# Substitutions in an antibody Fv modelled against a Sphingobacteriales cysteine methyltransferase

Target, a cysteine methyltransferase from Sphingobacteriales (possibly one domain of it): MPKESPNLAKDFYTIVYEIVEQIPFGRVTTYGAIANAIGSKKSSRLVGIAMNHSHEIAPNLPAHRVVNRSGILTGQHHFLGEKSMIKLLTDEGLTIENNHVQQFEHIFWDPLNEL

Starting Fv, with heavy (HC) and light (LC) chains each numbered sequentially: VH: DVQLQESGPSLVKPSQTLSLTCSVTGDSITSGWWSWIRKFPGNRLEYMGYVSYDGGAYYNPSLKSRISITRDTSKNQYYLDLNSVTTEDTATYYCANGKLRYWGQGTLVTVSA VL: DIVLTQSPATLSVTPGNSVSLSCRASQSVNFILHWYQQKSHESPRLLIKYADTLQSGIPSRFSGSGSGTDFTLSINSVETEDFGMYFCQQDFSILYTFGGGTKLEIK

Predicted complex (target, then binder):
């Protein structure tokens, strides 16, 4: 088998970022929901890695709209500068308490079902 | 412009605690995460861990029982404590930001009787 | 731990010649592999991010390539200021690791 090309490795990141671009204002999704929408539900860890590096690779991405399956802002320390992940979400009308998105079931956006 | 500067003793005796300070200017340590790295004689680099914006820390498993990384946000400083040192802990210690783009000058710490 | 193995350990070169430095990972890091230069008595200097992205202020004679487990740093027409240590580093995993380094020295 030939080695995987650089383009094949980058295709996964591109697909993840294209889905993240579609998350509506005031809604959130999860690493697992993105992985499931790509057709690889075992890939949620890889989606997490892609999101961690999104701030350098795709700096205009609405990365603040991706949380873990419990609604916890596990990616928050990657947000540098004046606007924290909490600030970005609260500007969209969400309530955050103890690093946890409130009313998660009402604002959850599932790309598999809603794209 | 982000600048980092290490300070602390250059000589520590075996079994004691090595304690270093990183002073940060040009950015707030309440944003992002902040790292310690060391370079051994022979040029091997080892990532030691970080303290995050909220005071949470991550430690290299090889050091977990001996290491503590903490911060003081009022001074915009973060700290390394490495317990029970041996001569094998002799190294140049660097502080750096989370993405390892900005590094301090480094400080040589020798562990010797 | 993801182990990064650099080769050769030492590379002697006459200025003006071109060289390639190898970094091999014990498991795939996708393209999340970075290159640093460290000269004597200096802090590491970031050259290349994400396998192939040249950083601002770094001369165009430096380039990077590779993905998965095999990565290369190339220096076209080495200049005297290029001598020093070169390290690869990955942050694909939470435990960042560095290669053992390649010393580039004058022949």
């Amino acid at each position: 088998m030939p080695k995987e090309s650089p383009n094949l490795a980058k295709d996964f990141y591109t697909i993840v970022y294209e889905i993240v671009e579609q998350i509506p204002f005031g809604r959130v999704t999860t690493y697992g929901a993105i992985a499931n929408a790509i057709g690889s539900k075992k890939s949620s860890r890889l989606v997490g890695i892609a999101m961690n590096h999104s701030h350098e690779i795709a700096p205009n991405l609405p990365a603040h709209r991706v949380v873990n399956r419990s609604g916890i802002l596990t990616g928050q320390h990657h947000f540098l500068g004046e606007k924290s992940m909490i600030k970005l979400l609260t500007d969209e009308g969400l309530t955050i308490e103890n690093n946890h998105v409130q009313q998660f079931e009402h604002i959850f956006w599932d790309p598999l079902n809603e794209l | 412009d982000v600048q980092l500067q290490e300070s602390g003793p250059s000589l520590v005796k075996p079994s004691q605690t090595l304690s270093l300070t990183c002073s940060v200017t040009g950015d707030s340590i309440t944003s992002g995460w902040w790292s310690w790295i060391r370079k051994f004689p022979g040029n091997r680099l080892e990532y030691m861990g970080y303290v995050s914006y909220d005071g949470g820390a991550y430690y290299n498993p090889s050091l977990k029982s001996r290491i503590s990384i903490t911060r003081d946000t009022s001074k915009n400083q973060y700290y390394l404590d490495l317990n029970s040192v041996t001569t094998e802990d002799t190294a140049t210690y660097y502080c750096a930001n989370g993405k390892l783009r900005y590094w301090g000058q480094g400080t040589l710490v020798t562990v010797s009787a | 731990d993801i182990v990064l193995t650099q080769s050769p350990a030492t590379l002697s070169v006459t200025p003006g010649n071109s060289v390639s430095l190898s970094c091999r990972a014990s498991q795939s890091v996708n393209f999340i592999l970075h290159w640093y230069q460290q000269k004597s008595h200096e802090s590491p200097r970031l050259l290349i991010k994400y396998a192939d992205t040249l950083q601002s202020g770094i001369p165009s004679r430096f380039s990077g390539s590779g993905s998965g487990t095999d990565f290369t740093l190339s220096i076209n027409s080495v200049e005297t200021e290029d001598f020093g240590m070169y390290f690869c580093q990955q942050d694909f995993s939470i435990l960042y690791t560095f290669g053992g380094g390649t010393k580039l020295e004058i022949k």

All structures and binding outcomes here were predicted computationally, and none was measured in an assay.

## Design 1: HC S52N

The predicted outcome of HC S52N was no real change in binding. In CDR-H2, serine had only grazed target H77, whereas the longer asparagine rested against it. This added contact was apparently too modest to matter, and the starting Fv remained the template.

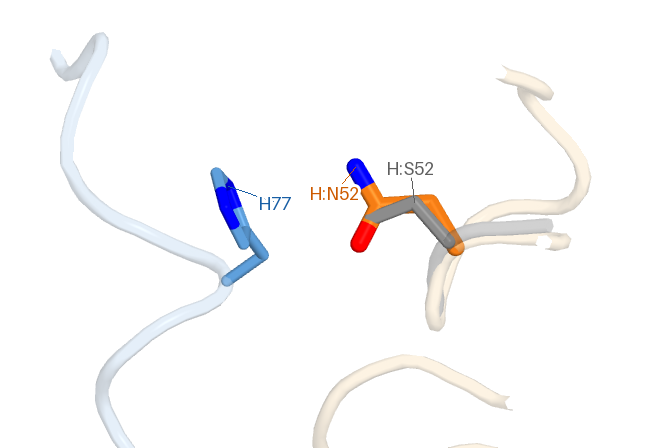
HC S52N beside target H77, with the old side chain in gray, the new one in orange and the target in blue. Here and below, any dashes link polar atoms that lie close in one sampled model; only those that persist from model to model count as bonds in the text.

## Design 2: LC D91Y

LC D91Y was predicted to impair binding severely. The CDR-L3 aspartate had formed a backbone hydrogen bond with target H53, and with tyrosine the complex could not be modelled reliably. A backbone bond does not itself require aspartate, so the bulky ring may have crowded the site or altered the loop. It was not retained.

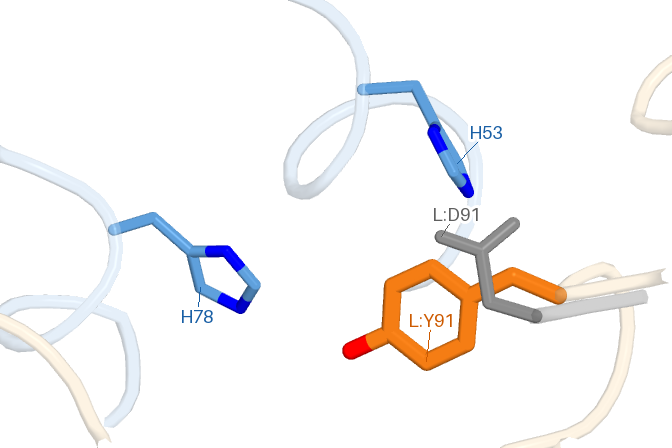
LC D91Y with target H53 and H78.

## Design 3: HC Y50Q, G98A and K99R

With HC Y50Q, G98A and K99R, predicted binding improved relative to the template. In CDR-H3, lysine 99 had lain against target E56 and formed a salt bridge with it. Arginine kept the contact without the salt bridge and hydrogen-bonded to the backbone of target N52, an interaction suited to its long reach and guanidinium donors.

The Y50Q substitution in CDR-H2 removed a marginal contact with target H77, and HC position 98 had no consistent target contact as either glycine or alanine. This design alone could not apportion the gain. All three substitutions entered the template.

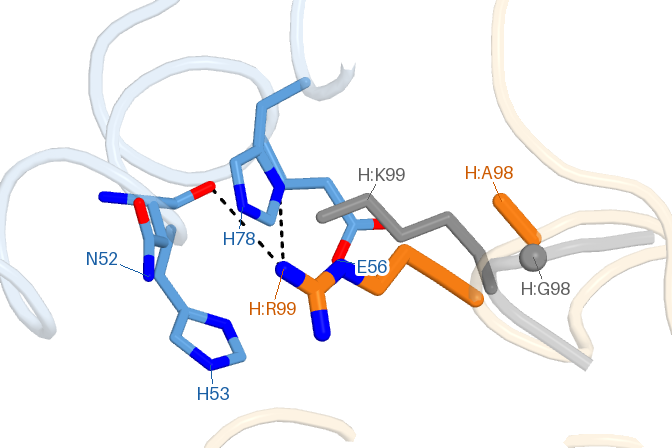
HC K99R and G98A with target N52, H53, E56 and H78.

## Design 4: HC G32R with LC D52Y and F92Y

The computed outcome of HC G32R with LC D52Y and F92Y was a large loss of binding, and no dependable pose emerged. HC G32, in CDR-H1, had sat at the edge of target H77, F79 and L80, where arginine might not fit. LC D52Y, in CDR-L2, removed the charge that paired with target K10. LC F92Y, in CDR-L3, added a hydroxyl to a ring that had lain against nonpolar target L46 and I49. Any of these could have been responsible, and none was kept.

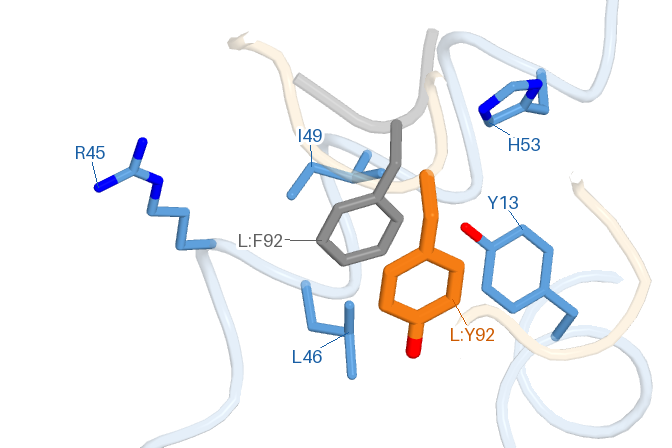
LC F92Y with target Y13, R45, L46, I49 and H53.

## Design 5: LC Y50N

LC Y50N was expected to impair binding greatly, and left the Fv without a reliable placement. The CDR-L2 tyrosine had hydrogen-bonded to target H53 and E56 while lying against both and against I57. Asparagine can form hydrogen bonds, but it probably lacked the reach and broad surface to serve this helical patch. Tyrosine was retained.

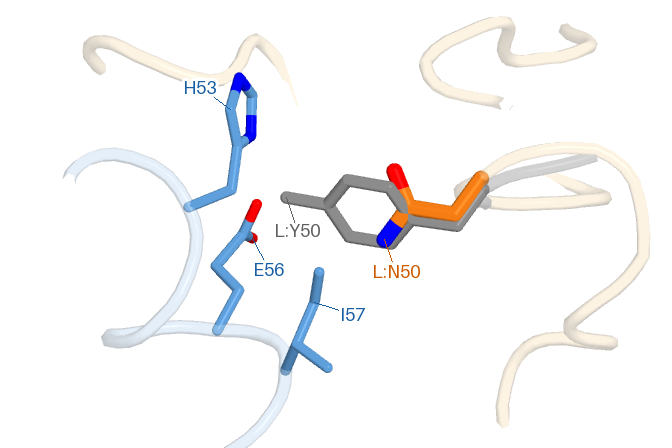
LC Y50N, laid onto the template pose, with target H53, E56 and I57.

## Design 6: HC R99K

For the reversion HC R99K, predicted binding was much weaker than for the template. Lysine still touched target E56, but it lost the hydrogen bond to the target N52 backbone and did not recover the salt bridge of the starting Fv. Arginine therefore mattered alongside HC Q50 and A98, and positive charge alone appeared insufficient. The template kept arginine.

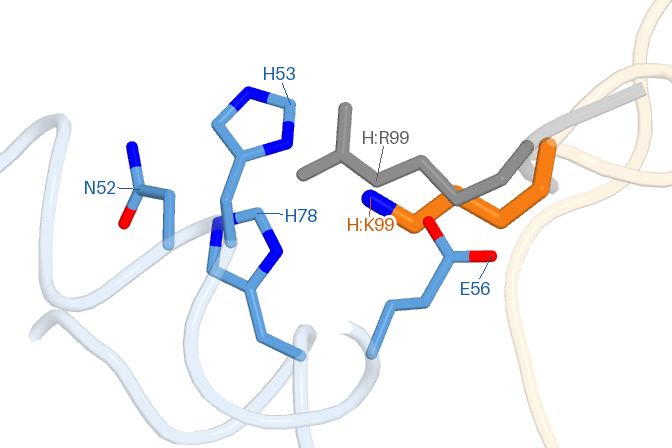
HC R99K with target N52, H53, E56 and H78.

## Design 7: LC F31S, Y50I and D52T

The predicted outcome of LC F31S, Y50I and D52T was a large loss of binding, with no trustworthy model of the complex. Serine removed the CDR-L1 ring that had covered target A9, K10, Y13 and I57. Isoleucine could not supply the tyrosine's hydrogen bonds to target H53 and E56, and threonine could not form the salt bridge to target K10. The individual costs were unresolved, and all three were discarded.

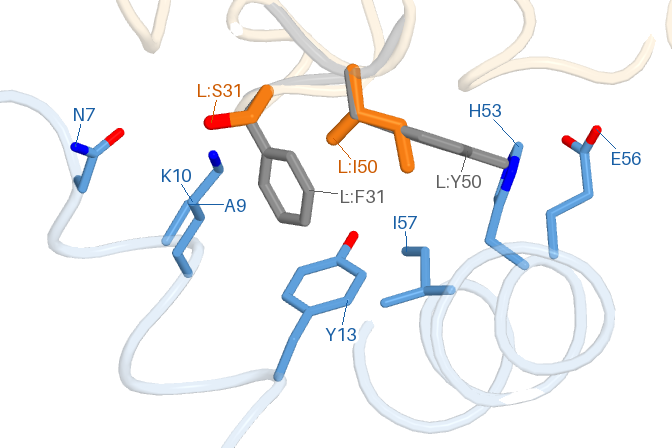
LC Y50I and F31S, laid onto the template pose, with target N7, A9, K10, Y13, H53, E56 and I57.

## Design 8: HC W33F

HC W33F was predicted to improve binding. In the template, the CDR-H1 tryptophan had contacted target H77, whereas phenylalanine met both H77 and H78. LC D91 also came to rest against target H53. The smaller ring may have let the Fv settle more closely while preserving an aromatic surface for the histidines. This design became the template.

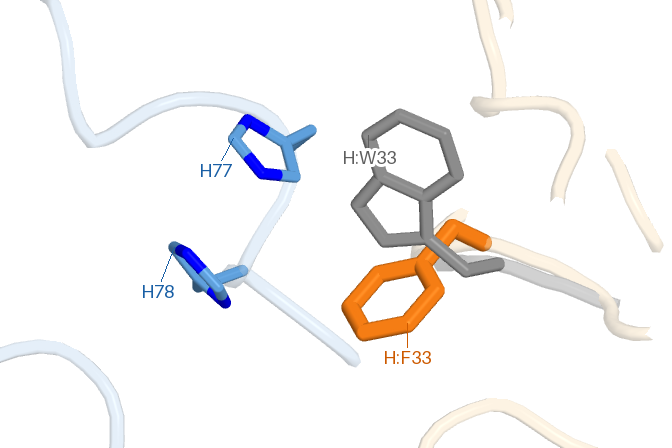
HC W33F with target H77 and H78.

## Design 9: HC S52Y

With HC S52Y, predicted binding improved over the template. Tyrosine lay against target H77, which serine had scarcely reached, and its neighbors rearranged. HC F33 left target H77 and gained L80, while HC D54 gained a hydrogen bond to H77. HC Y53 gained contact with target S84 and lost its packing against Q76, though it still hydrogen-bonded there. A backbone hydrogen bond between HC G32 and target F79 was lost.

Asparagine had also reached H77, without benefit, in the starting Fv, so the gain may have reflected the broader ring or the accompanying rearrangement. The substitution was carried forward.

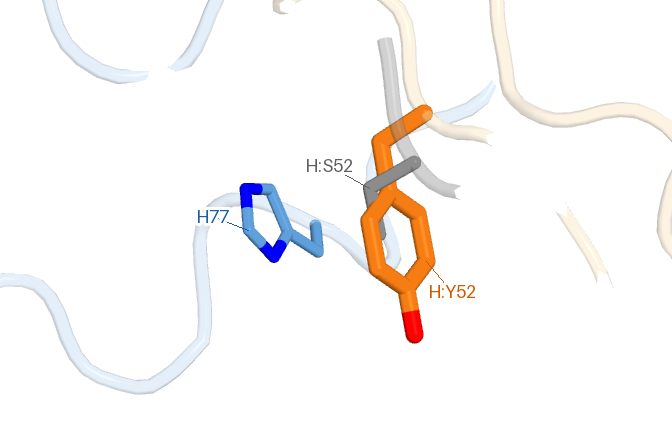
HC S52Y with target H77.

## Design 10: LC F31V

The computed outcome of LC F31V was a large loss of binding. Phenylalanine had spanned target A9, K10 and Y13 on one helix and I57 on another, and the valine variant could not be placed with confidence. Valine is nonpolar but short and branched, which suggested that hydrophobicity without the ring's size and shape was not enough. It was rejected.

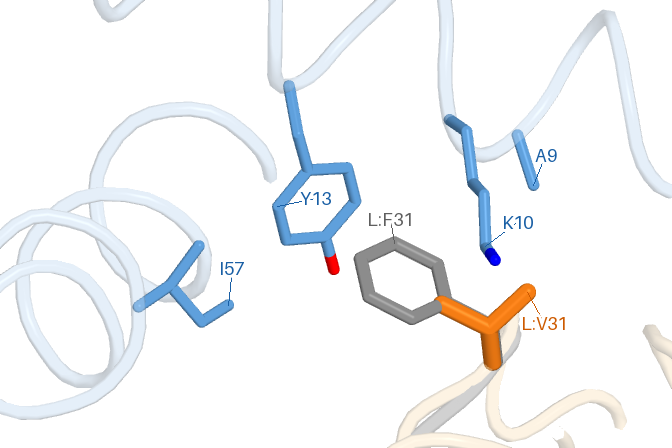
LC F31V, laid onto the template pose, with target A9, K10, Y13 and I57.

## Design 11: LC F31K

LC F31K was predicted to impair binding severely, again with no reliable pose. Lysine offered length but no flat face for target Y13 and I57, and it would bring a positive charge near target K10. Together with valine, it pointed to a need for a broad nonpolar side chain. The template was unchanged.

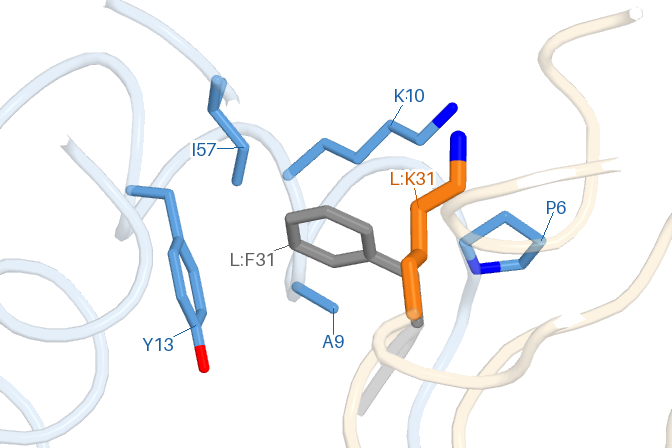
LC F31K, laid onto the template pose, with target P6, A9, K10, Y13 and I57.

## Design 12: HC Y53S and R99Y with LC N30L

For HC Y53S and R99Y with LC N30L, predicted binding was weakened relative to the template. Serine at HC 53 gave up the hydrogen bond to target Q76 and the contacts with H77 and S84. Leucine at LC 30, in CDR-L1, kept target A9 but lost both contact and hydrogen bonding with Y13. HC D54 also disengaged from target H77, and HC F33 from L80.

Tyrosine at HC 99, however, preserved the interactions with target N52 and E56, reached H78 and L80, and hydrogen-bonded to H78. HC A98 also met target L80. The losses seemingly outweighed these additions, although R99Y could not be judged separately. None of the three was adopted.

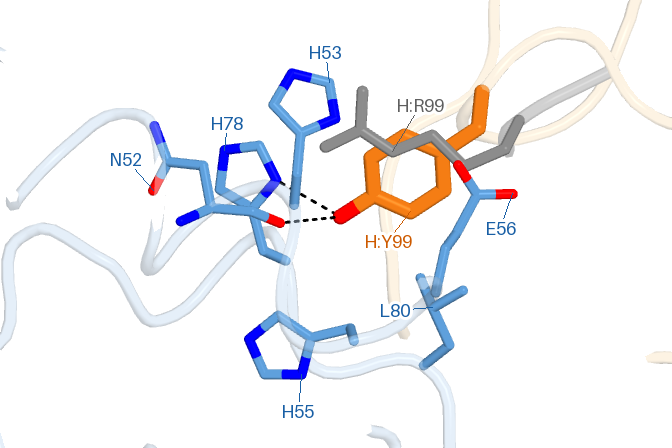
HC R99Y with target N52, H53, H55, E56, H78 and L80.

## Design 13: HC Y52I with LC Y50F and F92Y

The predicted outcome of HC Y52I with LC Y50F and F92Y was a large loss of binding, and the pose was uncertain. HC Y52I removed the ring against target H77. LC Y50F kept its ring but lacked the hydroxyl for hydrogen bonding near target H53 and E56, while LC F92Y added one near target L46 and I49. Although both LC substitutions were conservative, no single cause could be assigned. The template stood.

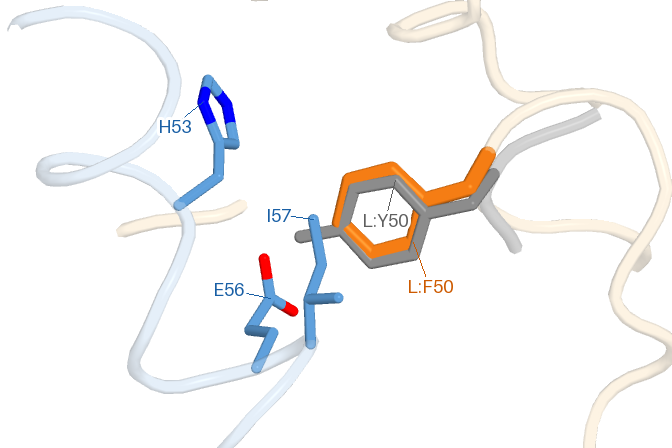
LC Y50F with target H53, E56 and I57.

## Design 14: HC A98W

HC A98W was expected to impair binding greatly. In CDR-H3, alanine had only brushed target L80, whereas tryptophan lay against it, and HC R99 gained contact with target H53. However, HC F33 lost target L80, HC Y53 lost S84, and LC D91 no longer packed against H53. The bulky indole probably made its contact by displacing better-fitting neighbors. Alanine was kept.

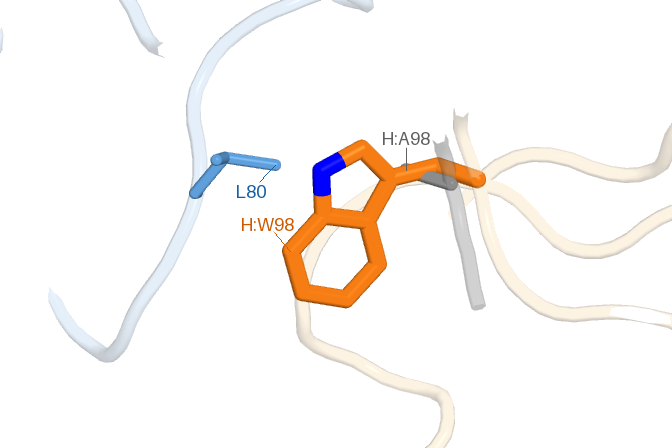
HC A98W with target L80.

## Design 15: HC Y53N with LC S28E and N30D

With HC Y53N and LC S28E and N30D, predicted binding fell far below that of the template. Asparagine at HC 53 maintained none of the tyrosine's contacts with target Q76, H77 and S84. In CDR-L1, position 28 had no persistent contact before or after, while aspartate 30 kept the interactions with target Y13 but lost A9.

The pose shifted, separating HC D54 from target H77 and breaking the salt bridge between HC R101 and target E56. As in design 12, shortening HC Y53 coincided with the release of H77 by HC D54, suggesting that the ring supported this loop, though neither design isolated it. The substitutions were dropped.

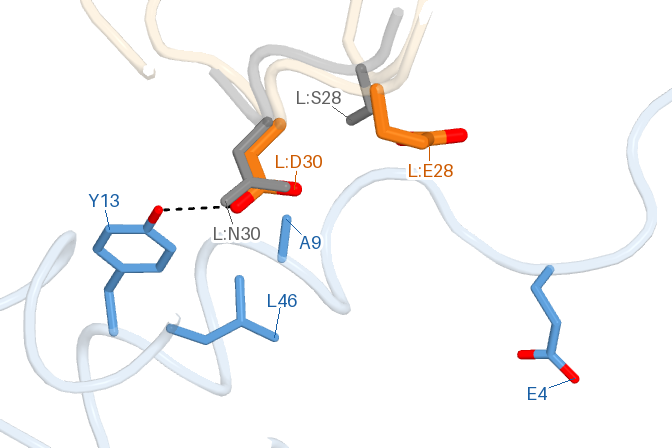
LC N30D and S28E with target E4, A9, Y13 and L46.

## Design 16: HC R99S

The computed outcome of HC R99S was a large loss of binding, with no dependable placement of the Fv. Serine was presumably too short to replace arginine's hydrogen bond to the target N52 backbone or its contact with E56. It was not retained.

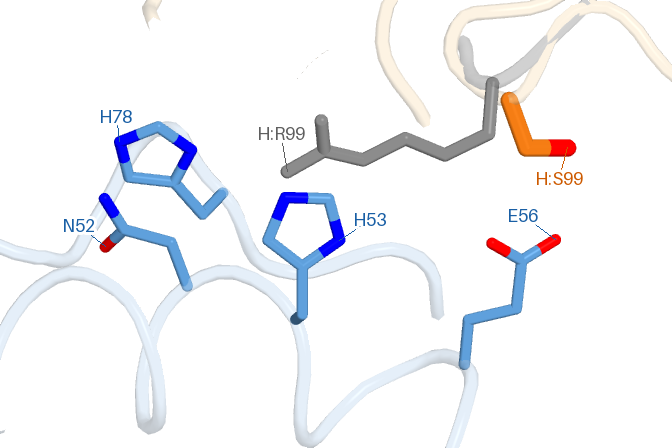
HC R99S, laid onto the template pose, with target N52, H53, E56 and H78.

## Design 17: HC D54Q

HC D54Q was predicted to impair binding severely. The CDR-H2 aspartate had touched and hydrogen-bonded to target H77. With glutamine, the Fv adopted a different pose, in which the new residue bonded to target E21. A short carboxylate may have suited the histidine better than a longer, neutral amide, although the contacts did not explain so large a rearrangement. Aspartate was kept.

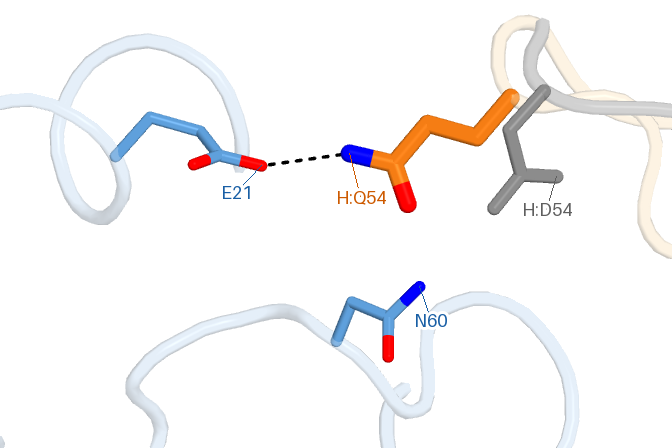
HC D54Q, with the template laid onto the new pose, beside target E21 and N60.

## Design 18: HC R99N

For HC R99N, predicted binding was much weaker than for the template. The Fv moved to a different pose, where asparagine touched target D91 and hydrogen-bonded to its backbone instead of engaging target N52 and E56. Like serine, it probably could not span the distance at the original site. It was rejected.

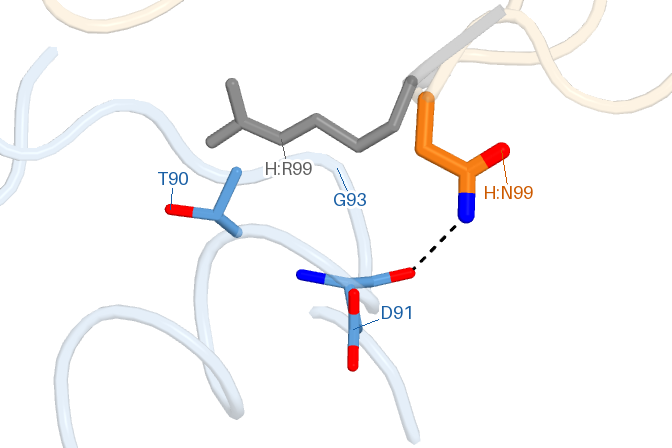
HC R99N, with the template laid onto the new pose, beside target T90, D91 and G93.

## Final design

Design 9 was the best overall, with a confidently modelled interface and much better predicted binding than the starting Fv. It carried HC W33F, Y50Q, S52Y, G98A and K99R, with an unchanged LC.

Final sequence: VH: DVQLQESGPSLVKPSQTLSLTCSVTGDSITSGFWSWIRKFPGNRLEYMGQVYYDGGAYYNPSLKSRISITRDTSKNQYYLDLNSVTTEDTATYYCANARLRYWGQGTLVTVSA VL: DIVLTQSPATLSVTPGNSVSLSCRASQSVNFILHWYQQKSHESPRLLIKYADTLQSGIPSRFSGSGSGTDFTLSINSVETEDFGMYFCQQDFSILYTFGGGTKLEIK

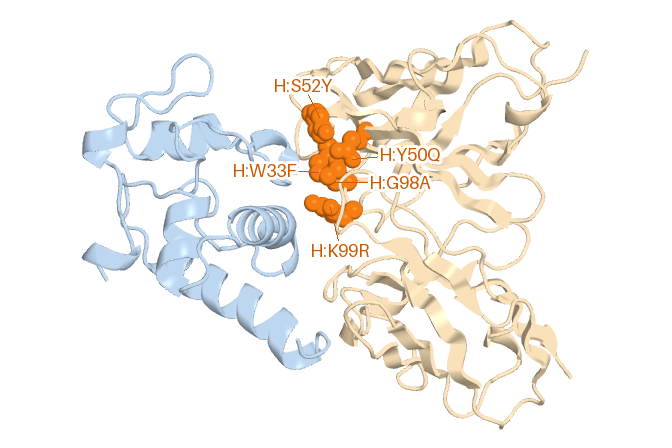
The final complex, with the target in pale blue, the Fv in pale orange and the side chains that differ from the start as orange spheres.

## What the predictions favored

On the target's helices, the predictions favored a broad nonpolar ring at LC 31 across A9, K10, Y13 and I57, and a hydrogen-bonding tyrosine at LC 50 against H53, E56 and I57. HC 99 was best served by arginine, which reached the target N52 backbone while touching E56. Lysine, serine and asparagine all fared much worse, and tyrosine remained unresolved.

Around target Q76 to S84, they favored phenylalanine over tryptophan at HC 33, tyrosine at HC 52 and aspartate at HC 54, with HC Y53 probably supporting the arrangement.

Other contacts persisted without being tested individually. LC K49 and HC R101 formed salt bridges with target E56, and LC D52 formed one with K10. LC N30 and I32 met target Y13, and LC F92 covered L46 and I49.

The predictions disfavored removing the rings at LC 31 and LC 50, and introducing bulky aromatics in place of LC D91 or HC A98. A new contact was not sufficient for better predicted binding, particularly when it came at the expense of established ones.